# Fitting a nanobody to the loop and helices of a DUF5062 protein

The starting design is a nanobody that sits across a loop and neighboring helices of its target, a DUF5062 domain-containing protein from Pseudomonadota.

Target sequence: MSKLPNEAELFKKALQVGAVYAKKRAYGEIEETDSVKLKVEFIYKVLVEDKLIQPLAKENISDPNMRHKLALWLSRQLPEGHALLKE

Starting nanobody: EVQLVESGGGLVQPGGSLRLSCAASGFLLEDPRIIHWVRRAPGKGEELVARLYIIIDVTYYADSVKGRFTISADISKNTAYLQMNSLRVEDTAVYYCARPDPGSGSSSRIEYLDHWGQGTLVTVSS

Predicted complex (target, then binder):
Amino acid sequence: MSKLPNEAELFKKALQVGAVYAKKRAYGEIEETDSVKLKVEFIYKVLVEDKLIQPLAKENISDPNMRHKLALWLSRQLPEGHALLKE
Amino acid sequence: EVQLVESGGGLVQPGGSLRLSCAASGFLLEDPRIIHWVRRAPGKGEELVARLYIIIDVTYYADSVKGRFTISADISKNTAYLQMNSLRVEDTAVYYCARPDPGSGSSSRIEYLDHWGQGTLVTVSS
């Protein structure tokens, strides 16, 4: 999959924003000590459940692909010209 | 009144299987959206065995049980389950289901689990 500009930073922010969203939607809370893989799966599934992202095809479900989907989700919420959208 | 009642414990040989049930009353399992199984071995403290985020079906397992235990829930029966396969002597413990109160801090740390069942004893012995 093509990498976004600032994808690592977008991904980190996506976890933060997604955790706030999940709490507001009463999905529960992930623990700070939980693995990054668990956090990614939790946020990914919350966003799929609420139809904020299209799910990956079953054969494409992987931790790297879920991280990319989360980064894309966050990037689409940023205003045009945002620093994280630039190379 | 919020209640959790565990059942399904018993004596089983190493390599055997048991299915524990956790019947909830006074609340809906999907309301807090998270349920835990915790165990206490004789003379030892509590160990978080598994946690389930009920609506999205995300699970956590302790390394000691990963691949052998499966947590699940049947919302229509308001009941959570722990399927225990390939049991070992070290799995001998009293098993509890537990949940936090809404807004009581961390939803998954044992010290923040506010409601516990009475427990069900699992003994794994030859």
């Amino acid at each position: 999959m093509s990498k976004l500009p600032n994808e690592a930073e977008l991904f980190k922010k996506a976890l933060q924003v997604g955790a706030v969203y999940a709490k507001k939607r009463a999905y529960g809370e992930i623990e700070e000590t939980d693995s990054v893989k668990l956090k990614v799966e939790f946020i990914y599934k919350v966003l799929v459940e609420d139809k904020l992202i299209q799910p990956l095809a079953k054969e494409n479900i992987s931790d790297p692909n879920m991280r990319h989907k989360l980064a894309l989700w966050l990037s689409r919420q940023l205003p045009e010209g945002h620093a994280l959208l630039k190379e | 009144e919020v209640q959790l009642v565990e059942s399904g414990g018993g004596l089983v040989q190493p390599g055997g299987s048991l299915r524990l049930s956790c019947a909830a009353s006074g609340f809906l399992l999907e309301d807090p959206r998270i349920i835990h199984w915790v165990r206490r071995a004789p003379g030892k403290g509590e160990e978080l065995v598994a946690r389930l985020y009920i609506i999205i079906d995300v699970t956590y397992y302790a390394d000691s049980v990963k691949g052998r235990f499966t947590i699940s829930a049947d919302i229509s029966k308001n009941t959570a389950y722990l399927q225990m396969n390939s049991l070992r002597v070290e799995d001998t413990a009293v098993y509890y289901c537990a949940r936090p109160d809404p807004g009581s801090g961390s939803s998954s740390r044992i010290e923040y689990l506010d409601h516990w069942g009475q427990g069900t004893l699992v003994t794994v012995s030859s």

Numbering runs sequentially along each chain, without an antibody scheme. All structures and binding outcomes here are computed, and none has been checked by experiment.

In the binder's CDR2, Ile56 nestles among target Tyr27, Phe42, Lys45, Val46 and Glu49, flanked by binder Ile55 and Val58. Binder Tyr53 touches target Phe42 and hydrogen-bonds to the Glu29 backbone, binder Tyr60 rests on target Leu38, and binder Arg51 forms a salt bridge with target Asp34. From CDR1, Arg33 reaches the backbone of target Arg25, while CDR3's Ser106, Ser107 and Ser108 hydrogen-bond to the target loop at Glu29 and Glu31.

Each trial makes swaps in the parent sequence, meaning the best binder design so far.

## The polar rim and the flanks of CDR2

Q: What do Ser106Tyr and Ser107Tyr do together in CDR3?

A: Predicted binding is reduced. The serines hydrogen-bond to target Glu31 and the Glu29 backbone, and the variant cannot be placed reliably. Tyrosine keeps a hydroxyl but may hold it too far out.

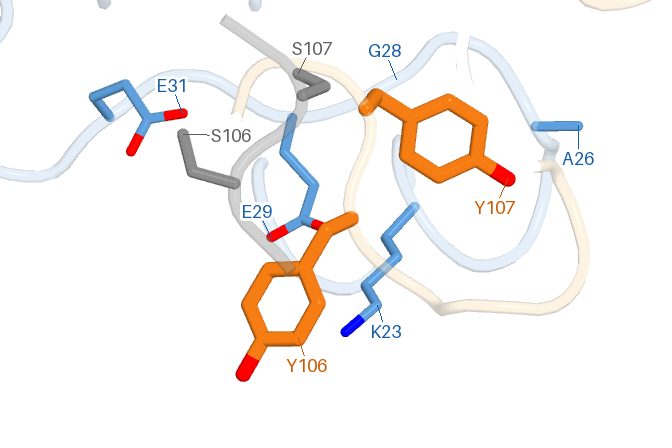
Ser106Tyr and Ser107Tyr near target Glu29 and Glu31, with old side chains gray, new ones orange and target residues blue. The close-ups each come from a single predicted structure, whose polar contacts are dashed; a bond that most other predictions lack is treated as absent in the text.

Q: How does Arg51Lys, which keeps the charge, fare in CDR2?

A: It scores below the parent sequence. Arginine pairs with target Asp34, whereas the lysine variant's binding position is uncertain. This lone swap suggests that arginine's reach or forked tip matters beyond its charge.

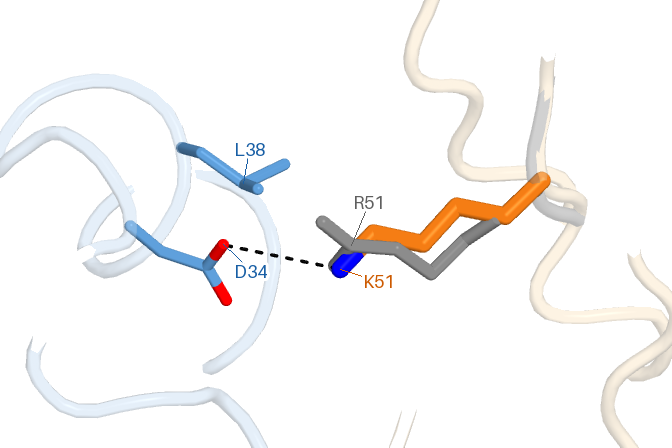
Arg51Lys beside target Asp34 and Leu38.

Q: What about Arg51Asn with Val58Tyr?

A: The pair ranks worse, with no dependable modeled complex. Neutral asparagine cannot form the salt bridge to target Asp34, and tyrosine may crowd valine's place against target Glu41 and Lys45. Either could be responsible.

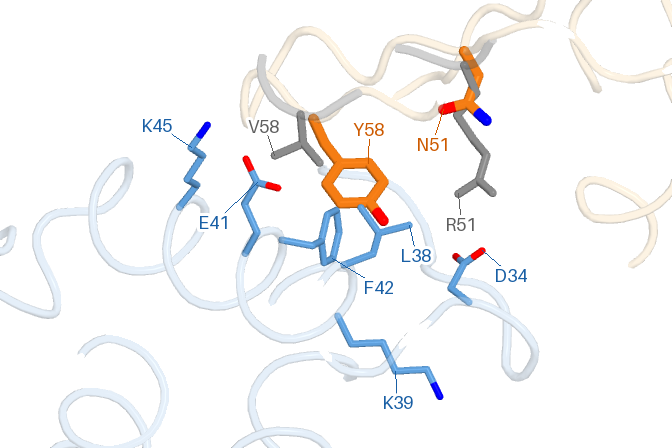
Arg51Asn and Val58Tyr overlaid on the earlier design's pose, near target Asp34, Glu41 and Lys45.

Q: How do Arg33Asn and Ser107Tyr compare with the parent sequence?

A: The variant is expected to be a weaker binder, and its placement is unresolved. The original residues hydrogen-bond to the target backbone at Arg25 and Glu29, respectively. Asparagine may fall short where tyrosine overshoots.

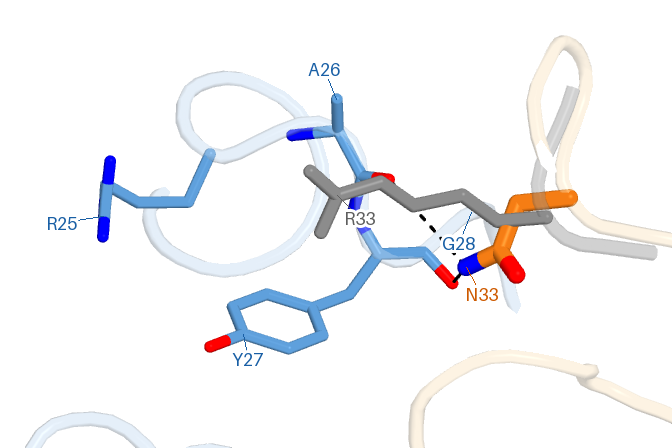
Arg33Asn near target Arg25, Ala26 and Tyr27.

Q: What follows from Arg33Val and Ile55Tyr?

A: The design scores below the parent sequence. Both original side chains lean on target Tyr27, and the new contacts cannot be read with confidence. Valine lacks arginine's hydrogen-bonding tip, a possible cost that cannot be separated from tyrosine's added bulk.

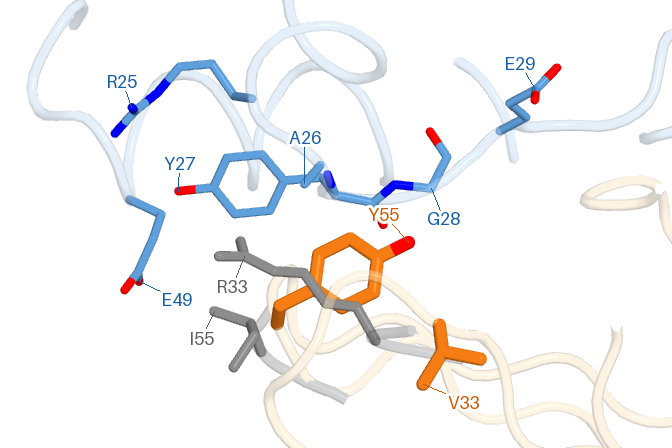
Arg33Val and Ile55Tyr overlaid on the earlier design's pose, near target Arg25, Tyr27 and Glu49.

Q: How do Val58Glu, Gly105Arg and Arg109His fare?

A: They rank worse, so the starting design remains the parent sequence. No clear binding arrangement emerges. Binder Gly105 and Arg109 only graze the target loop, but Val58 lies against target Glu41, which might repel a glutamate despite nearby Lys45.

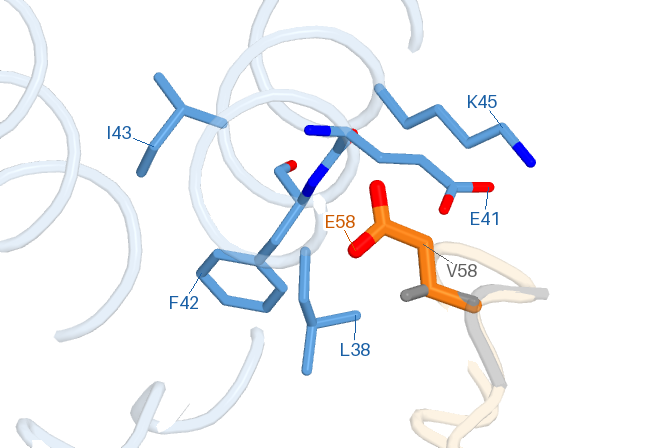
Val58Glu overlaid on the earlier design's pose, near target Glu41, Phe42 and Lys45.

## Along the target loop

Q: What happens with Ile55Arg in CDR2 and Ser108Pro in CDR3?

A: Predicted binding is improved, and both swaps enter the parent sequence. Arg55 keeps isoleucine's contact with target Tyr27, leaves Glu49, and hydrogen-bonds to the target backbone at Arg25 and Ala26, despite Arg25's like charge. Pro108 gives up serine's hydrogen bonds and rests against target Glu29 and Glu31, perhaps stiffening CDR3.

Meanwhile, binder Arg109 gains a salt bridge to target Glu31, and binder Arg33 loses its bond to target Arg25. Neither swap can take sole credit.

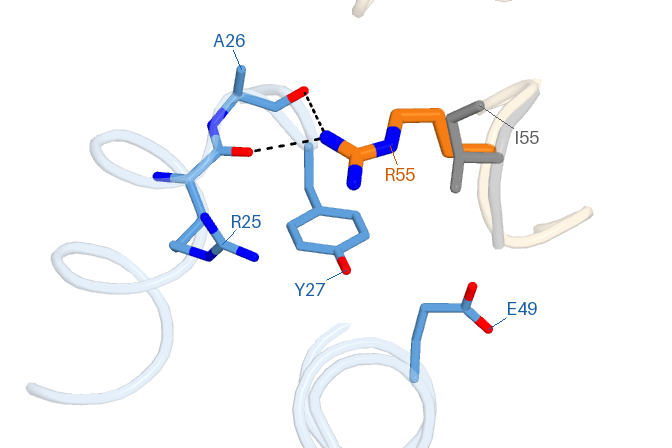
Ile55Arg among target Arg25, Ala26, Tyr27 and Glu49.

Q: What does Gly105Asp do alone in CDR3?

A: It scores above the parent sequence and is kept. Glycine brushes target Glu29, while aspartate has no lasting target contact, so the contacts do not explain the gain. Replacing a flexible glycine might steady CDR3.

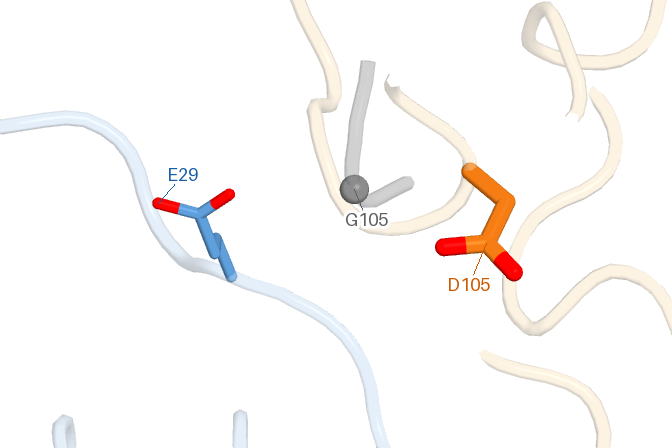
Gly105Asp with target Glu29.

## The helix face and the adjoining loop

Q: How does Ile56Gln fare alongside Ser107Ala?

A: It ranks far worse, without a trustworthy placement. Ser107 now only skims the target loop, whereas Ile56 sits against target Tyr27, Phe42, Lys45 and Glu49. Putting a polar amide against those rings is the likelier cause, though it is not isolated.

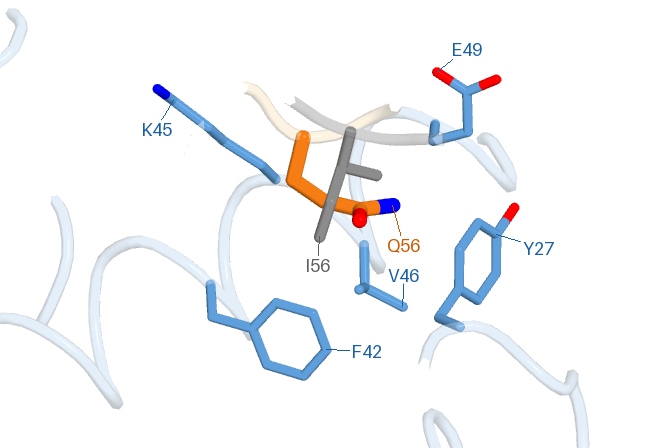
Ile56Gln among target Tyr27, Phe42, Lys45 and Val46.

Q: What comes of Ile34Ala in CDR1 and Ile110Leu in CDR3?

A: Predicted binding is sharply reduced, and the complex becomes uncertain. Direct contacts offer little explanation, since Ile34 scarcely reaches target Glu29 and Ile110 has no regular target partner. One or both may support the binder's own loops.

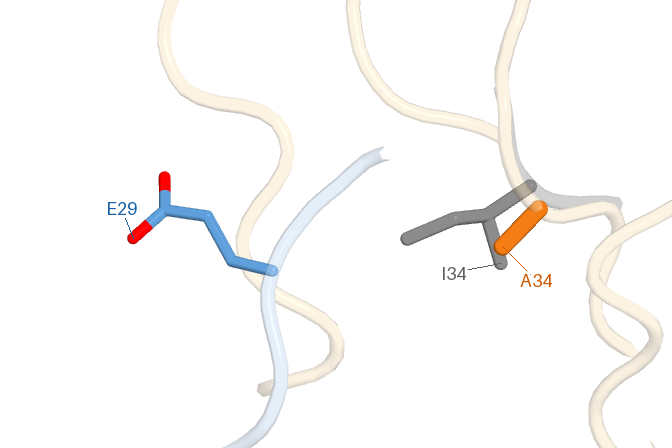
Ile34Ala near target Glu29.

Q: Where do Arg55Thr and Pro108Asn leave the design?

A: Predicted binding is essentially unchanged, and the parent sequence stays. Thr55 touches target Glu49 in place of arginine's contacts, and binder Arg109 loses its salt bridge. However, Asn108 hydrogen-bonds to target Glu31 and the Glu29 backbone, which binder Ser107 also bonds to again. Gains and losses appear to balance.

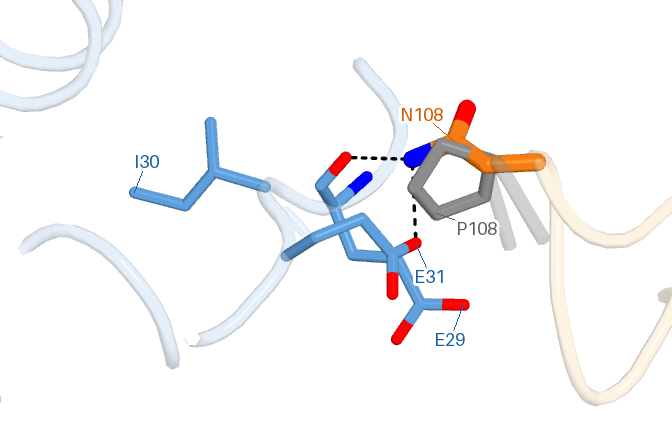
Pro108Asn beside target Glu29, Ile30 and Glu31.

Q: What is the effect of Tyr53Val, Val58Tyr and Arg109Trp?

A: The variant scores far below the parent sequence and finds no convincing fit. Binder position 53 loses the ring and hydroxyl that engage target Phe42 and Glu29, and position 109 loses the charge that pairs with target Glu31. Tyr58 may also crowd target Phe42 and Lys45.

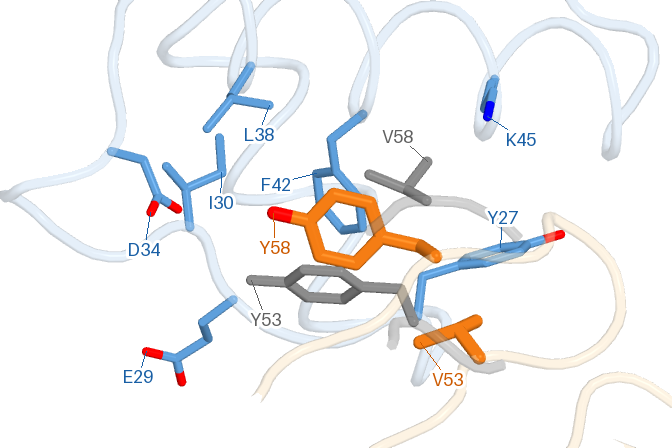
Tyr53Val and Val58Tyr near target Glu29, Phe42 and Lys45.

Q: How do Ile56Leu and Thr59Ala fare in CDR2?

A: They rank worse. Leucine keeps target Tyr27, Phe42 and Lys45 as neighbors and trades Glu49 for Val46, while either residue at binder position 59 merely brushes target Leu38. Binder Arg109 loses its salt bridge to target Glu31, perhaps reflecting a shift in how the nanobody sits.

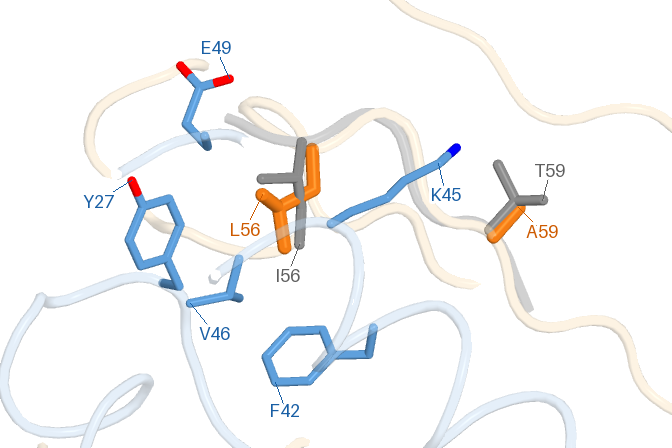
Ile56Leu and Thr59Ala with target Tyr27, Phe42, Lys45 and Val46.

Q: And Glu30Ser in CDR1 with Ile56Val?

A: This design is expected to be a stronger binder and becomes the parent sequence. Valine also trades target Glu49 for Val46, and binder Arg55 gains a hydrogen bond to target Tyr27. Since leucine touches the same residues, valine's compact, beta-branched shape may be what matters. Binder position 30 has no stable target contact before or after, but removing its charge could contribute.

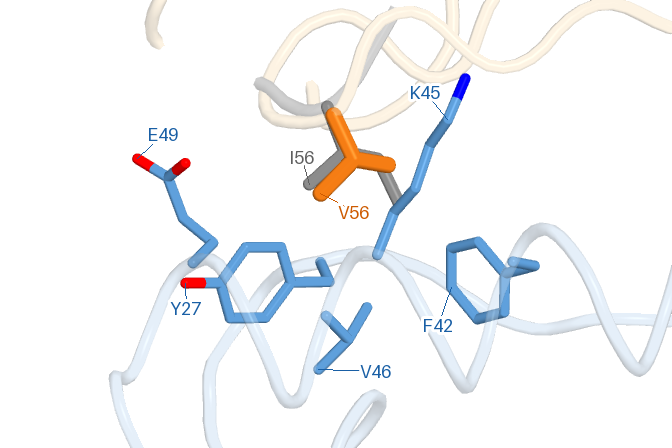
Ile56Val among target Tyr27, Phe42, Lys45 and Val46.

## Around target Tyr27 and within the binder's loops

Q: What do Arg55Leu and Ser107Asp do?

A: Predicted binding is greatly reduced, leaving the new contacts unknown. Leucine cannot supply arginine's hydrogen bonds to target Arg25, Ala26 and Tyr27. Aspartate may also be repelled by target Glu29 and Glu31, which Ser107 lightly touches.

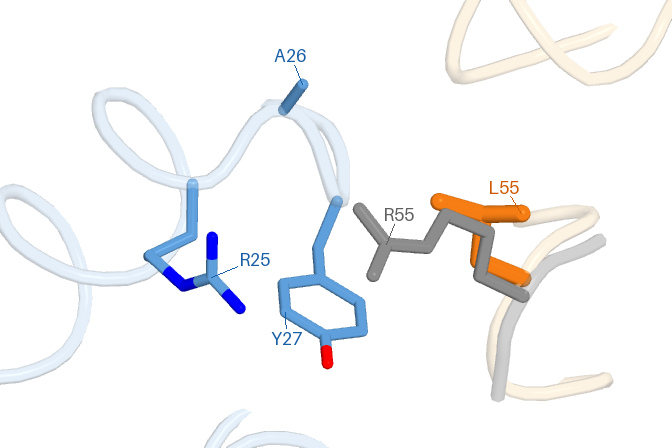
Arg55Leu beside target Arg25, Ala26 and Tyr27.

Q: How do Arg33Trp, Arg55Ile and Val58Asn fare together?

A: They rank far worse, with no reliable placement. Both arginines hydrogen-bond to the target backbone around Ala26, and Val58 fits against target Glu41, Phe42 and Lys45. The swaps plausibly mismatch both surfaces, bringing greasy groups to the polar backbone and an amide to the ring.

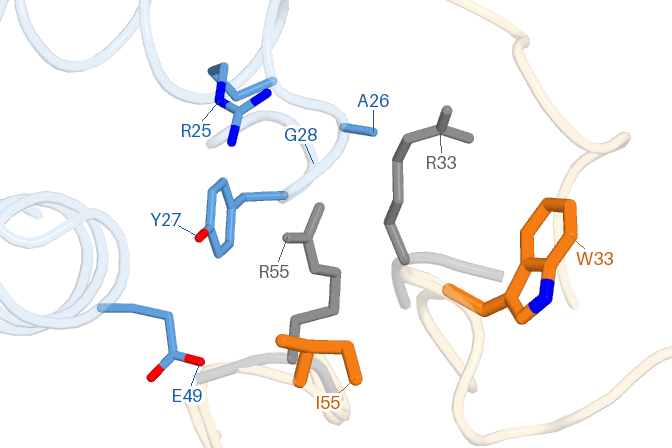
Arg33Trp and Arg55Ile overlaid on the earlier design's pose, near target Arg25, Ala26 and Tyr27.

Q: What results from Arg55Lys with Ser106Tyr?

A: The design scores below the parent sequence. Lysine lies against target Tyr27 and Glu49 without arginine's hydrogen bonds, suggesting that charge alone is no substitute. Tyr106 meets target Ala26, whereas serine grazes Gly28 and Glu29, and binder Arg33 loses contact with target Gly28.

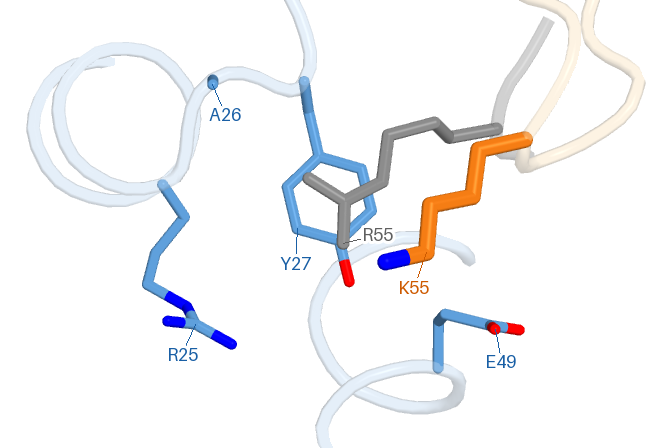
Arg55Lys near target Arg25, Ala26, Tyr27 and Glu49.

Q: What if Ser106Tyr comes with Arg55Ile instead?

A: The variant is expected to be a much weaker binder than the parent sequence, and its position on the target is unclear. Isoleucine cannot make arginine's side-chain hydrogen bonds either. Only position 55 differs from the previous trial, so in this background a long, charged side chain seems better tolerated than a branched hydrophobic one.

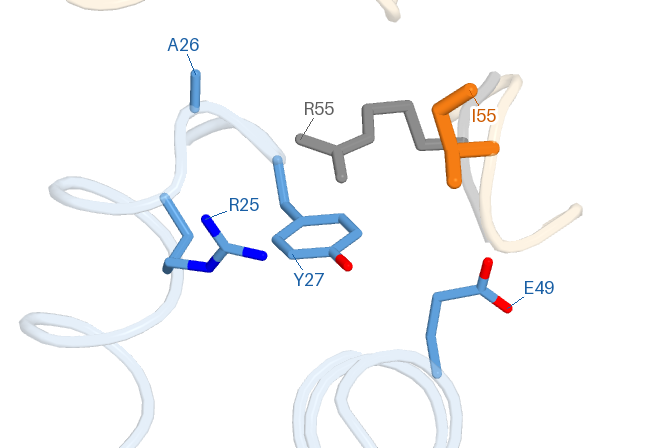
Arg55Ile near target Arg25, Ala26, Tyr27 and Glu49.

Q: How does Pro32Val in CDR1 fare with Asp101Gly and Gly103Glu in CDR3?

A: The combination ranks better and is kept. None of these positions holds a steady target contact before or after. Binder Ser106 settles against target Glu29, while binder Arg33 loses contact with target Tyr27 and Gly28. These shifts do not clearly explain the gain, which may come from loop shape.

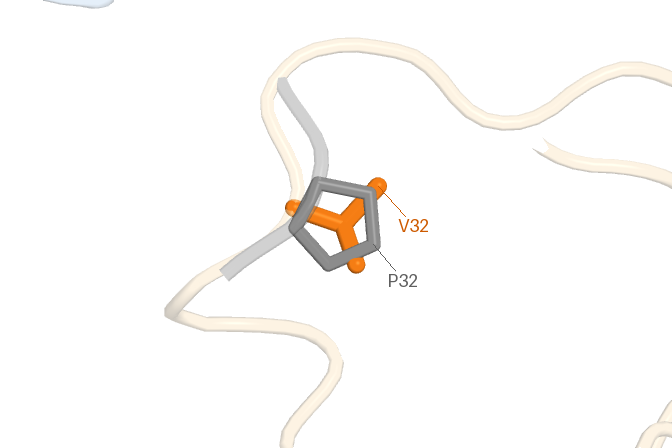
Pro32Val, with no target residue close enough to be drawn.

## The whole interface

The best design carries Glu30Ser, Pro32Val, Ile55Arg, Ile56Val, Asp101Gly, Gly103Glu, Gly105Asp and Ser108Pro. It ranks far better than the start, and its interface is predicted with moderate confidence.

Final nanobody: EVQLVESGGGLVQPGGSLRLSCAASGFLLSDVRIIHWVRRAPGKGEELVARLYIRVDVTYYADSVKGRFTISADISKNTAYLQMNSLRVEDTAVYYCARPGPESDSSPRIEYLDHWGQGTLVTVSS

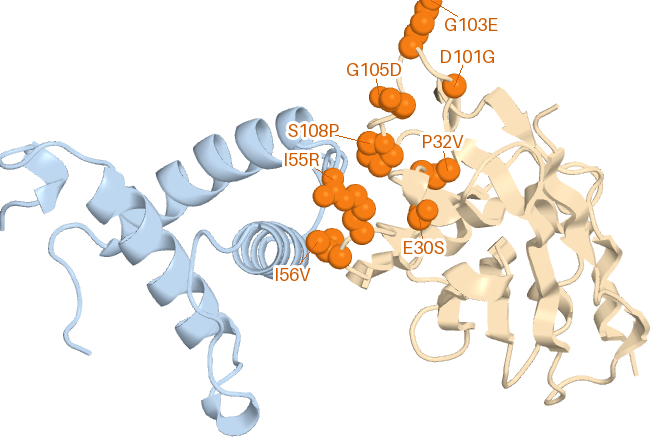
The final complex, with the target pale blue, the binder pale orange and side chains that differ from the start as orange spheres.

The predictions favor a compact hydrophobic center in CDR2. Binder Val56 and Val58 cover the target around Phe42 and Lys45, supported by binder Tyr53 and Tyr60. Designs with polar residues at 56 or 58, leucine at 56 or tyrosine at 58 all rank worse, though each carries other swaps too.

Around that center, the predictions favor arginines: binder Arg51 for target Asp34, Arg109 for target Glu31, Arg33 beside target Ala26, and Arg55 for target Tyr27 and the backbone just before it. Lysine falls short at 51 and, alongside Ser106Tyr, at 55. Arg55 is not indispensable, since Thr55 with Asn108 roughly matches Arg55 with Pro108.

Against the target's acidic loop, the favored designs keep small serines at binder positions 106 and 107. The predictions argue against tyrosines there, against returning position 55 to a hydrophobic residue, and against combining Ile34Ala with Ile110Leu, even though those positions hardly meet the target.